# Side-chain swaps in an antibody against a DUF4286 protein

The target, a DUF4286 family protein from Chitinophagaceae: MLIYNITMQAEWQIHDAWLLWMYETYLPYAMESGCFEKYQLVQLLETDDSEGPTYALQLYAQSKADYNRYLELYLPQIEHQSLEKWEGSLVSFATLMQVVE

The starting antibody Fv: VH: EVQLEESGGGLVTPGGSLRLSCAASGYTFSKYNMSWVRQTPEKRLEWVAFINYDGSKKSYPDTVKGRFTISRDDAKNTLYLQMSSLQSEDTAMYYCTRTNSSGFGYWGRGTTLTVSS VL: QAVVTQESALTTSPGETVTLTCRSSTGAVTFLHFANWVQEKPDHLFTGLIGATNKRFAGVPVRFSGSLIGGKAALTITGAQTEDEAIYFCALRYNGHRVFGGGTKLTVL

Structure prediction before any mutation:
């Protein structure tokens, strides 16, 4: 089981709109790809939130093949949409993780 | 296109006060965070003030906290830096910047403050 | 207080690839330092190039890229041009404060 973890900081001015977009657009799109079994969206605590809160989206894939399929076929479109909508007010980076237990 | 134009710099004696202004154009000023950054005569850059888009959050480094106040007037598309208790170490070129979580993207051409007796 | 360290000077030639680095005194630079690269040209012309480690600001040429390499933030110029001769500053974010390095003078001969 792999976790595609996406850490995102949303500036306060976009925060409410961005969180709504995550629930109405981003998460349905990611889950409808069939590449992930479940997700968890969490907020990072004890971080610098002066410009906005930081979240981690954890997308659980059964295999490396599912993860690779998402990156090649699905991710570019939603990343493009995100960049157009939020520009520099949303910043993100990703980490691929392996479930140990 | 984003344009930022600083003004109000000059020569001040130690202990004096001065207000810098930054006129913004080419974008919706009220939607963006702003900062002041200075370059010392030694060519070092120092961040000196931050204000968020609606003015509800402000921050300063310890070197200027209590002496400098950042503010904005969205009706005039203008950013301000009120400086008091000026010291020789405050001598610098002062730049306003449009800032987001990524960093300092757009810069003005700067205005010079000299603190000298 | 955190100290940010950059090479004082580097020399390259047109068409070559050059990498500038940005080191933190507190340890490895991560994405949560939101590394920001700024270019200074004569006379006092400052332009933001890269923010949040690897995001180009609008209008910045694709030859400029940002990354993390060996616990440092890095600015890479792929196919340097003569107009890239400038001073390059990095800034790192620590608990709401941004701290600049001393700048790297890049010479393109």
């Amino acid at each position: 089981m792999l976790i595609y973890n996406i850490t995102m900081q949303a500036e306060w001015q976009i925060h409410d709109a961005w969180l709504l977009w995550m629930y109405e657009t981003y998460l349905p799109y990611a889950m409808e790809s069939g590449c992930f079994e479940k997700y968890q969206l969490v907020q990072l605590l004890e971080t610098d939130d002066s410009e906005g809160p930081t979240y981690a989206l954890q997308l659980y894939a059964q295999s490396k093949a599912d993860y690779n399929r998402y990156l090649e076929l699905y991710l570019p479109q939603i990343e493009h949409q995100s960049l157009e909508k939020w520009e520099g007010s949303l910043v993100s980076f990703a980490t691929l993780m392996q479930v140990v237990e | 296109e984003v344009q930022l134009e600083e003004s109000g710099g000059g020569l001040v004696t130690p202990g004096g006060s001065l207000r810098l202004s930054c006129a913004a154009s080419g974008y919706t000023f009220s939607k963006y965070n702003m900062s002041w950054v200075r370059q010392t005569p030694e060519k070092r850059l120092e961040w000196v003030a931050f204000i968020n888009y609606d003015g509800s959050k402000k921050s300063y480094p310890d070197t200027v906290k209590g002496r400098f106040t950042i503010s904005r007037d969205d009706a005039k598309n203008t950013l301000y830096l009120q400086m008091s208790s000026l010291q020789s170490e405050d001598t610098a070129m002062y730049y306003c910047t449009r800032t987001n979580s990524s960093g300092f993207g757009y810069w003005g051409r700067g205005t010079t403050l000299t603190v000298s007796s | 207080q955190a100290v940010v360290t950059q090479e004082s000077a580097l020399t390259t030639s047109p068409g070559e690839t050059v990498t500038l680095t940005c080191r933190s005194s507190t340890g490895a630079v991560t994405f949560l330092h939101f590394a920001n690269w700024v270019q200074e040209k004569p006379d006092h012309l400052f332009t933001g190039l890269i923010g949040a480690t690897n995001k180009r600001f609008a209008g910045v040429p694709v030859r400029f890229s940002g990354s993390l390499i060996g616990g440092k933030a890095a600015l890479t110029i792929t196919g340097a041009q003569t107009e890239d001769e400038a001073i390059y500053f990095c800034a790192l974010r620590y608990n709401g404060h941004r701290v600049f390095g001393g700048g790297t003078k890049l010479t393109v001969l």

The target site combined an acidic loop (Asp48, Asp49, Glu51), a polar patch around Gln9 and Glu11 with Trp12 alongside, and a loop at Gly88 leading into hydrophobic Val91 and Phe93. Antibody residues are marked HC (heavy chain) or LC (light chain) and numbered sequentially along each chain; unmarked residues are the target's. Nothing was measured in a lab: every structure and outcome was computed.

## HC Ser101→Tyr + LC Phe31→Leu

After these swaps, the antibody was predicted to hold the target more loosely than the starting design did. HC Ser101 had hydrogen-bonded to Gln9 and Glu11, while LC Phe31 lay against Phe93. The variant could not be placed reliably, but tyrosine may have been too bulky for the serine's niche.

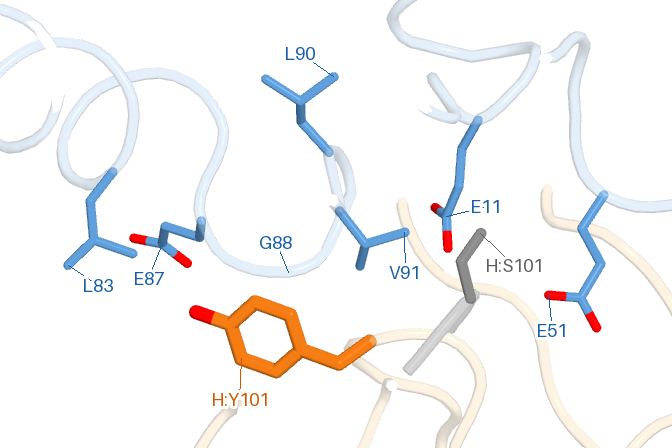
HC Ser101→Tyr overlaid on the earlier pose, with the old side chain gray, the new one orange and target residues, including Glu11, Glu51 and Val91, blue. Throughout, dashed lines are the polar contacts of just the one model drawn; the description keeps to bonds found in a majority of the models.

## LC Arg93→Thr + LC Gly96→Phe

This variant probably bound worse, according to the prediction. LC Arg93 had paired with Asp48 and Glu51 and hydrogen-bonded to Gln9, and the LC Gly96 backbone had bonded to Asp48. No dependable complex emerged, though removing a positive charge beside an acidic loop was a plausible cost.

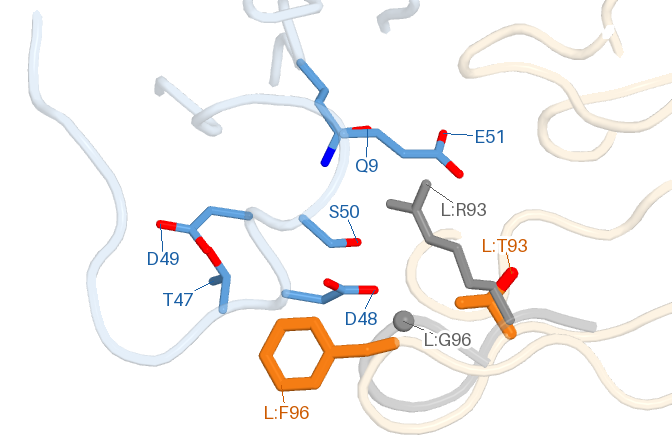
LC Arg93→Thr + LC Gly96→Phe overlaid on the earlier pose, near Gln9, Asp48 and Glu51.

## HC Asn33→Pro + HC Ser102→Gly

With this pair, predicted binding went down. HC Asn33 had only grazed Glu11, as HC Ser102 had Gly88 and Val91, so lost contacts explained little. The new pose was uncertain; proline and glycine may have changed the loops' shape or flexibility.

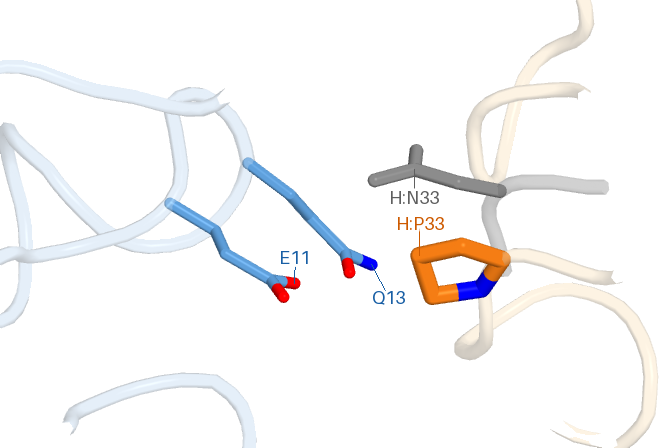
HC Asn33→Pro beside Glu11 and Gln13.

## LC Phe31→Met + LC Lys55→Leu

After these swaps, the modelled grip was about as tight as before, and the starting design stayed the best so far. Methionine, also hydrophobic, took over the packing against Phe93. LC Lys55 had merely brushed Ser92, and leucine found no lasting partner.

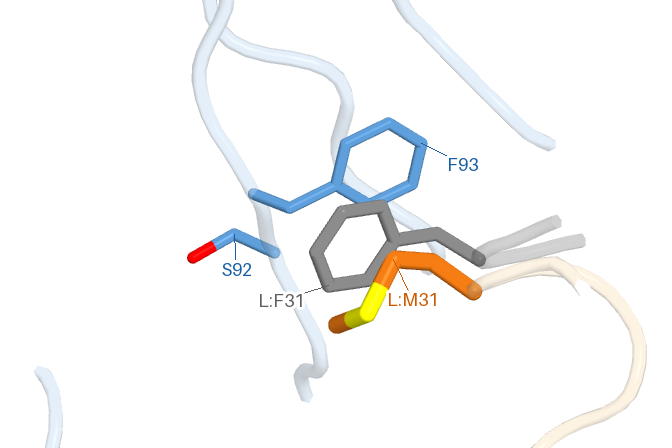
LC Phe31→Met beside Ser92 and Phe93.

## HC Tyr53→Gln + HC Asn100→Lys + HC Ser101→Arg

This variant was expected to bind worse. It gave up the HC Tyr53 ring against Gln13 and the HC Ser101 hydroxyl, while HC Asn100 had made only glancing contacts. Its placement was unresolved, but adding positive charge near Glu11 and Glu51 apparently did not compensate.

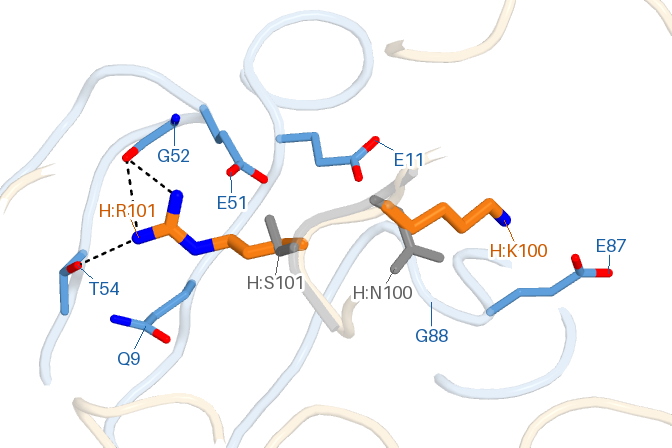
HC Asn100→Lys + HC Ser101→Arg near Gln9, Glu11, Glu51 and Glu87.

## HC Lys31→Leu + HC Lys57→Met

Here, computed binding fell. HC Lys31 had skimmed Gln13, and HC Lys57 had rested on Trp12. With no trustworthy pose, one could only infer that losing positive charge suited this acidic site poorly.

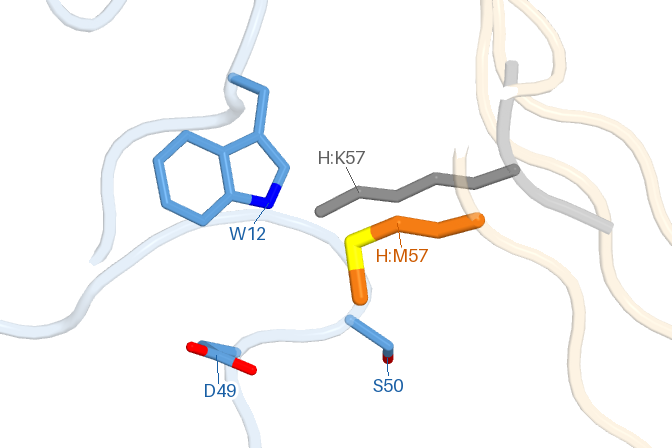
HC Lys57→Met near Trp12, Asp49 and Ser50.

## HC Asn33→His + HC Ser101→Phe + LC Arg93→Leu

After these swaps, the predicted hold was looser than that of the best design so far. HC Asn33 had been marginal, but HC Ser101 and LC Arg93 had between them supplied polar partners for Gln9, Glu11, Asp48 and Glu51. The complex was uncertain, and hydrophobic side chains could not have supplied the same bonds.

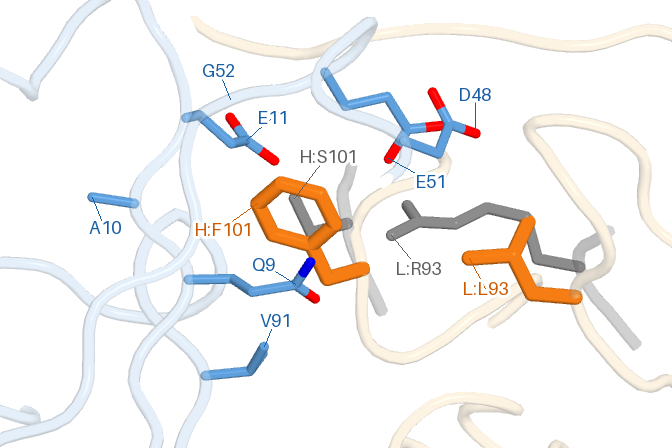
HC Ser101→Phe + LC Arg93→Leu among Gln9, Glu11, Asp48 and Glu51.

## HC Asn33→Ile + LC Phe34→Met

This variant likely bound worse, as modelled. LC Phe34 had packed against Gln9 and Val91, and HC Asn33 had sat just within reach of Glu11. No clear pose emerged, though isoleucine may have been a poor neighbour for that carboxylate.

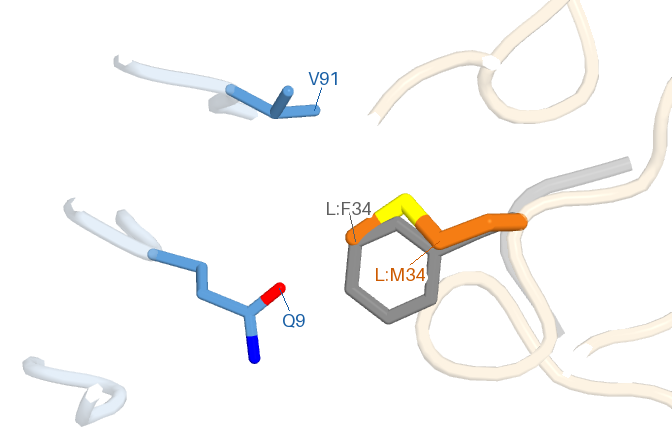
LC Phe34→Met beside Gln9 and Val91.

## HC Lys57→Arg + LC Leu32→Ala

With this pair, predicted binding rose sharply, making it the best design so far. HC Arg57 kept the contact with Trp12, added packing on Ser50 and formed a salt bridge with Asp49. Arginine's broad, flat charged group may suit a spot between an aromatic ring and an acid. LC Ala32 still reached Phe93, so either swap could have contributed.

Elsewhere, HC Asn33 gained a hydrogen bond to Glu11, and the HC Ser101 backbone traded its bond to Glu51 for one to Gly88. Some LC packing on Gln9 and Val91 was lost.

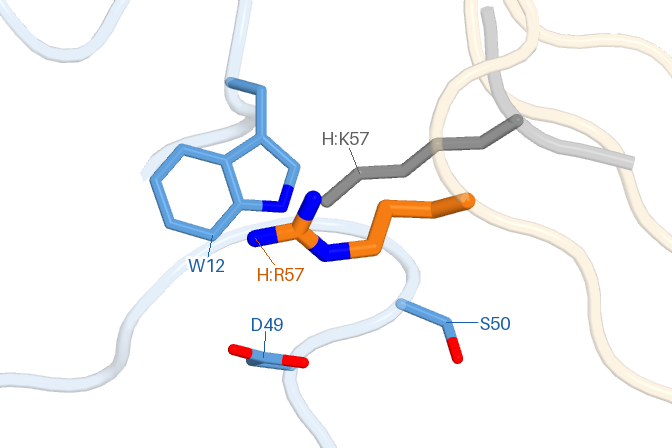
HC Lys57→Arg with Trp12, Asp49 and Ser50.

## HC Asn33→Ser + HC Ser101→Pro

After these swaps, the antibody was predicted to hold on more tightly, and both were carried forward. HC Ser33 preserved the hydrogen bond to Glu11. HC Pro101 gave up serine's hydrogen bonds and packed against Glu11, Ser89 and Val91, while HC Ser102 settled against Gly88. Those bonds were thus dispensable here, perhaps because compact proline filled the niche and stiffened the loop.

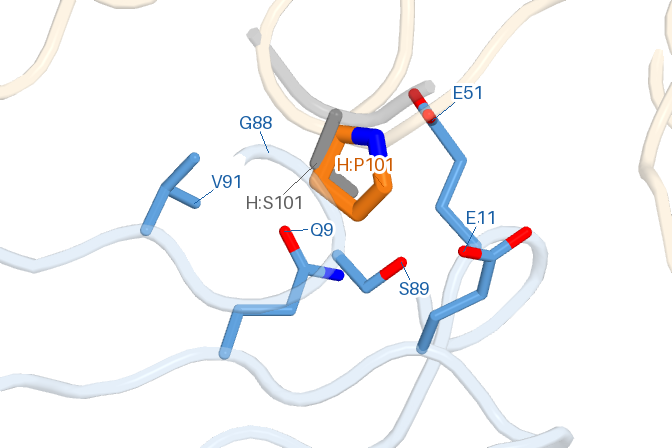
HC Ser101→Pro near Glu11, Gly88, Ser89 and Val91.

## HC Phe50→Asn + HC Ser102→Trp

This variant was expected to bind far worse than the best design so far. HC Phe50 had covered Ser50 and Glu51, and HC Ser102 had bonded to Gly88 backbone to backbone. The variant had no reliable pose, but such a close approach probably left little room for tryptophan.

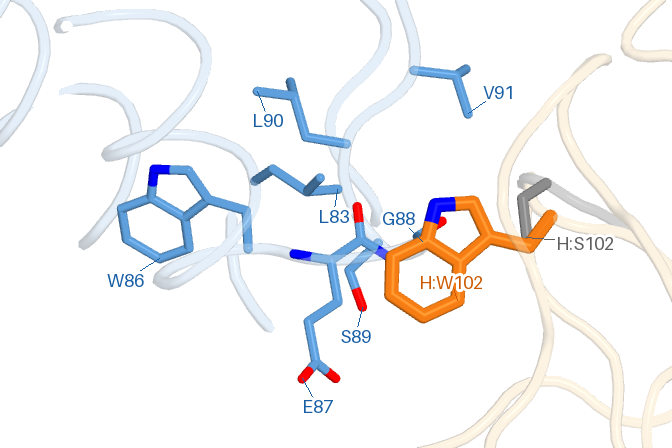
HC Ser102→Trp overlaid on the earlier pose, near Leu83, Gly88 and Val91.

## HC Tyr32→His + LC Phe34→Ile + LC Lys55→Arg

Here, computed binding went up, and all three swaps were kept. LC Lys55 had by now come to rest on Leu83. Arginine retained that packing and added hydrogen bonds to the backbone of Glu87 and Leu90, a job suited to its spread of donors.

LC Ile34 kept Val91 but lost phenylalanine's contacts with Ser92 and Phe93, and LC Phe31 picked up Phe93. Neither residue at HC 32 touched the target steadily. The arginine offered the most visible explanation, though it was not tested alone.

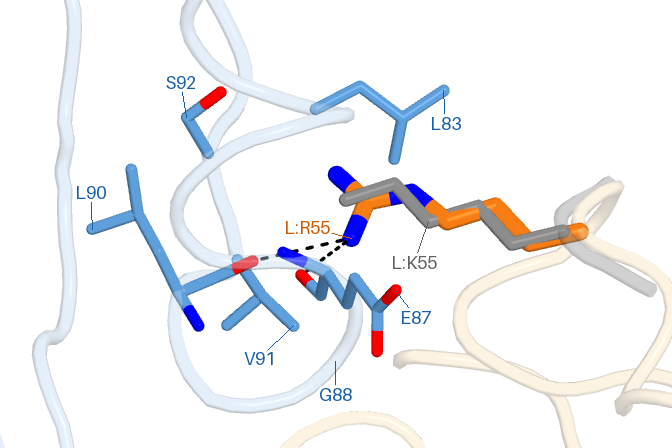
LC Lys55→Arg with Leu83, Glu87 and Leu90.

## HC Phe50→Ile + LC Gly96→Tyr

After these swaps, the modelled grip tightened, giving a new best design so far. LC Gly96 had only brushed the acidic loop, whereas tyrosine packed against Gln9, Thr47 and Asp48 and hydrogen-bonded to Thr54, apparently filling unused space. The earlier setback with phenylalanine here may therefore have reflected its missing hydroxyl or the accompanying loss of LC Arg93.

HC Ile50 kept Glu51 but let go of Ser50. HC Ser59 gained a hydrogen bond to Asp48, and LC Arg93 lost its salt bridge to Glu51.

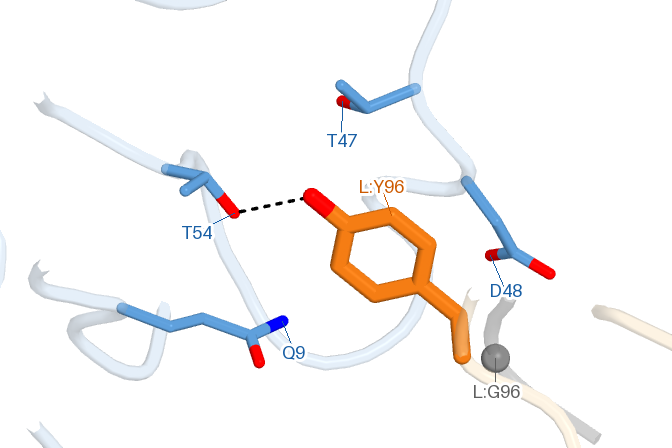
LC Gly96→Tyr with Gln9, Thr47, Asp48 and Thr54.

## HC Ile50→His + HC Arg57→Gly

This variant probably bound far worse, by the prediction. HC His50 packed against Ser50 as well as Glu51, but HC Gly57 scarcely reached Ser50 and lost both the Trp12 packing and the Asp49 salt bridge. The bond from HC Ser59 to Asp48 also vanished. Removing the arginine seemed the likelier cause.

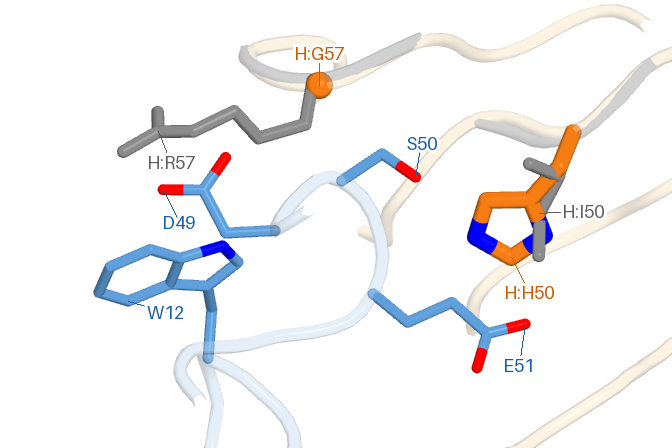
HC Ile50→His + HC Arg57→Gly near Trp12, Asp49, Ser50 and Glu51.

## HC Tyr53→Leu + HC Asn100→Trp

With this pair, predicted binding dropped steeply. HC Tyr53 had lain against Trp12 and Gln13, and HC Asn100 against Gly88. The new arrangement was uncertain: leucine may have covered less of the helix, or tryptophan may have crowded the Gly88 loop.

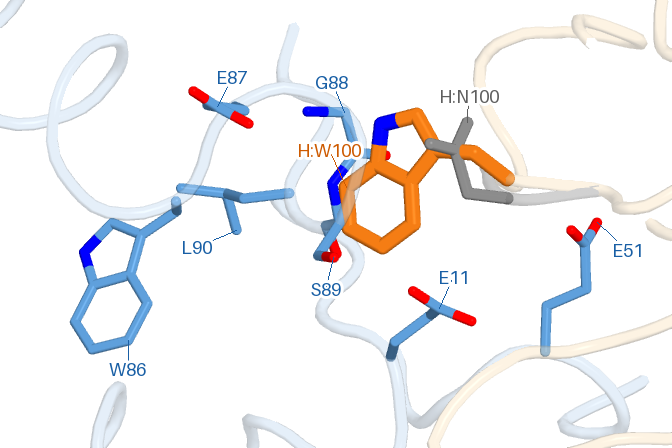
HC Asn100→Trp overlaid on the earlier pose, near Glu11, Glu87 and Gly88.

## HC Ser102→Thr + LC Phe31→Val

After these swaps, the computed hold was far looser than that of the best design so far. HC Thr102 still packed against Gly88 but lost the backbone hydrogen bond, while LC Val31 made fuller contact with Phe93 than phenylalanine had. Threonine's branch may have shifted the backbone, though the contacts only partly explained so large a drop.

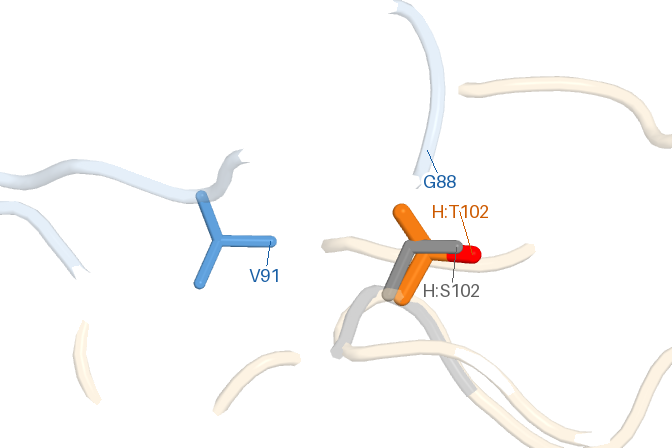
HC Ser102→Thr beside Gly88 and Val91.

## HC Arg57→Lys + HC Ser102→Gly

This variant was expected to bind worse. HC Lys57 maintained the contacts with Trp12 and Ser50 and the Asp49 salt bridge. HC Gly102 lost the backbone bond to Gly88 and only skimmed the surface. That suggested a looser loop, although a cost from lysine could not be excluded.

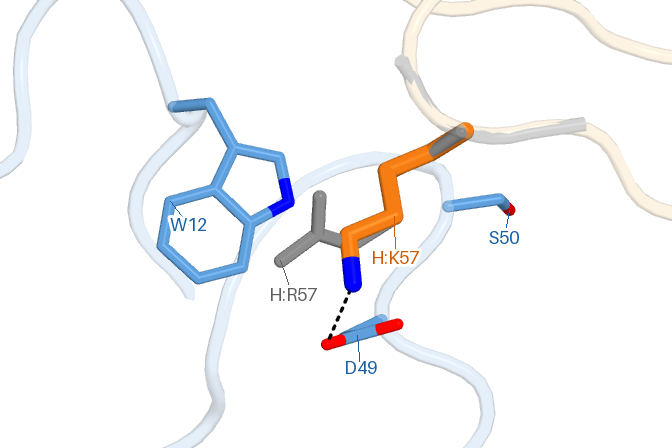
HC Arg57→Lys with Trp12, Asp49 and Ser50.

## HC Ser59→Asp + HC Pro101→Thr + LC Tyr96→Phe

Here, predicted binding fell a long way. No convincing complex emerged, and each swap carried a plausible cost. Aspartate put a negative charge where serine had bonded to Asp48, threonine replaced the proline ring against Glu11, Ser89 and Val91, and phenylalanine lacked a hydroxyl for Thr54.

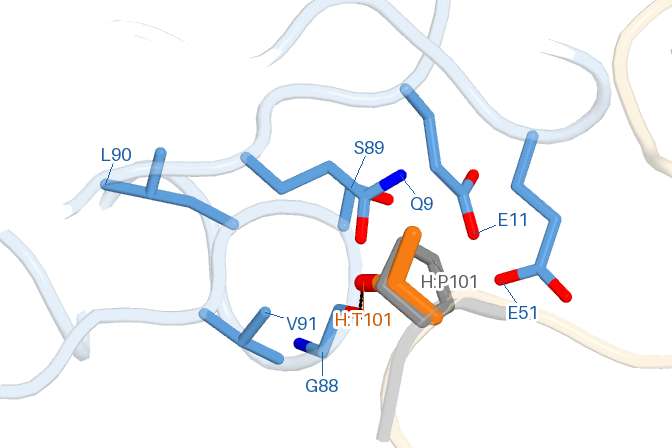
HC Pro101→Thr near Glu11, Ser89 and Val91.

## The best design overall

The design that emerged from HC Phe50→Ile + LC Gly96→Tyr came out on top, with far better predicted binding than the start. It also carried HC Tyr32→His, HC Asn33→Ser, HC Lys57→Arg, HC Ser101→Pro, LC Leu32→Ala, LC Phe34→Ile and LC Lys55→Arg, and its interface was modelled with confidence.

Its sequences: VH: EVQLEESGGGLVTPGGSLRLSCAASGYTFSKHSMSWVRQTPEKRLEWVAIINYDGSRKSYPDTVKGRFTISRDDAKNTLYLQMSSLQSEDTAMYYCTRTNPSGFGYWGRGTTLTVSS VL: QAVVTQESALTTSPGETVTLTCRSSTGAVTFAHIANWVQEKPDHLFTGLIGATNRRFAGVPVRFSGSLIGGKAALTITGAQTEDEAIYFCALRYNYHRVFGGGTKLTVL

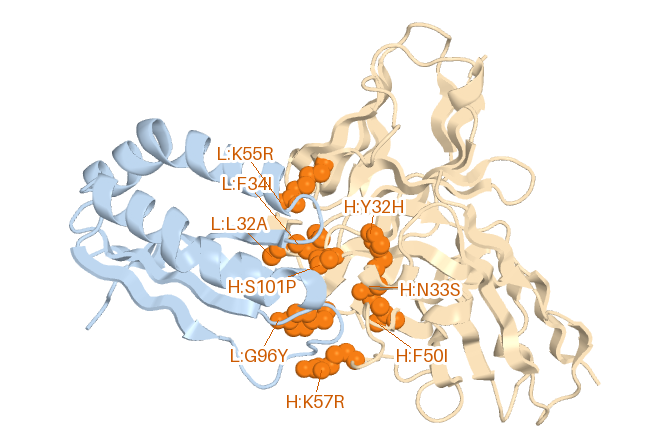
The whole final complex, with the target pale blue, the antibody pale orange and side chains that differ from the start as orange spheres.

## What this target wants from a binder

Around the acidic loop, the predictions favored positive charges and hydrogen-bond donors: HC Arg57 by Trp12 and Asp49, LC Arg98 at Glu51, and HC Ser59 and LC His97 at Asp48. LC Arg93 and HC Ser33 supplied polar partners for Gln9 and Glu11. Tyrosines added broad packing, with HC Tyr53 on Trp12 and Gln13, and LC Tyr96 on Thr47 and Asp48 while bonding to Thr54.

Around Gly88, they favored a compact HC loop of Asn100, Pro101 and Ser102, with LC Arg55 reaching the target's backbone nearby. Modest hydrophobic side chains sufficed at LC Ala32 on Phe93, LC Ile34 on Val91 and HC Ile50 against Glu51.

Because swaps always came in groups, lessons about single positions remain inferences. The predictions leaned against bulky residues at HC 100 to 102, any of the tested replacements for HC Ser102, loss of positive charge at HC 57 or LC 93, and an acid facing Asp48.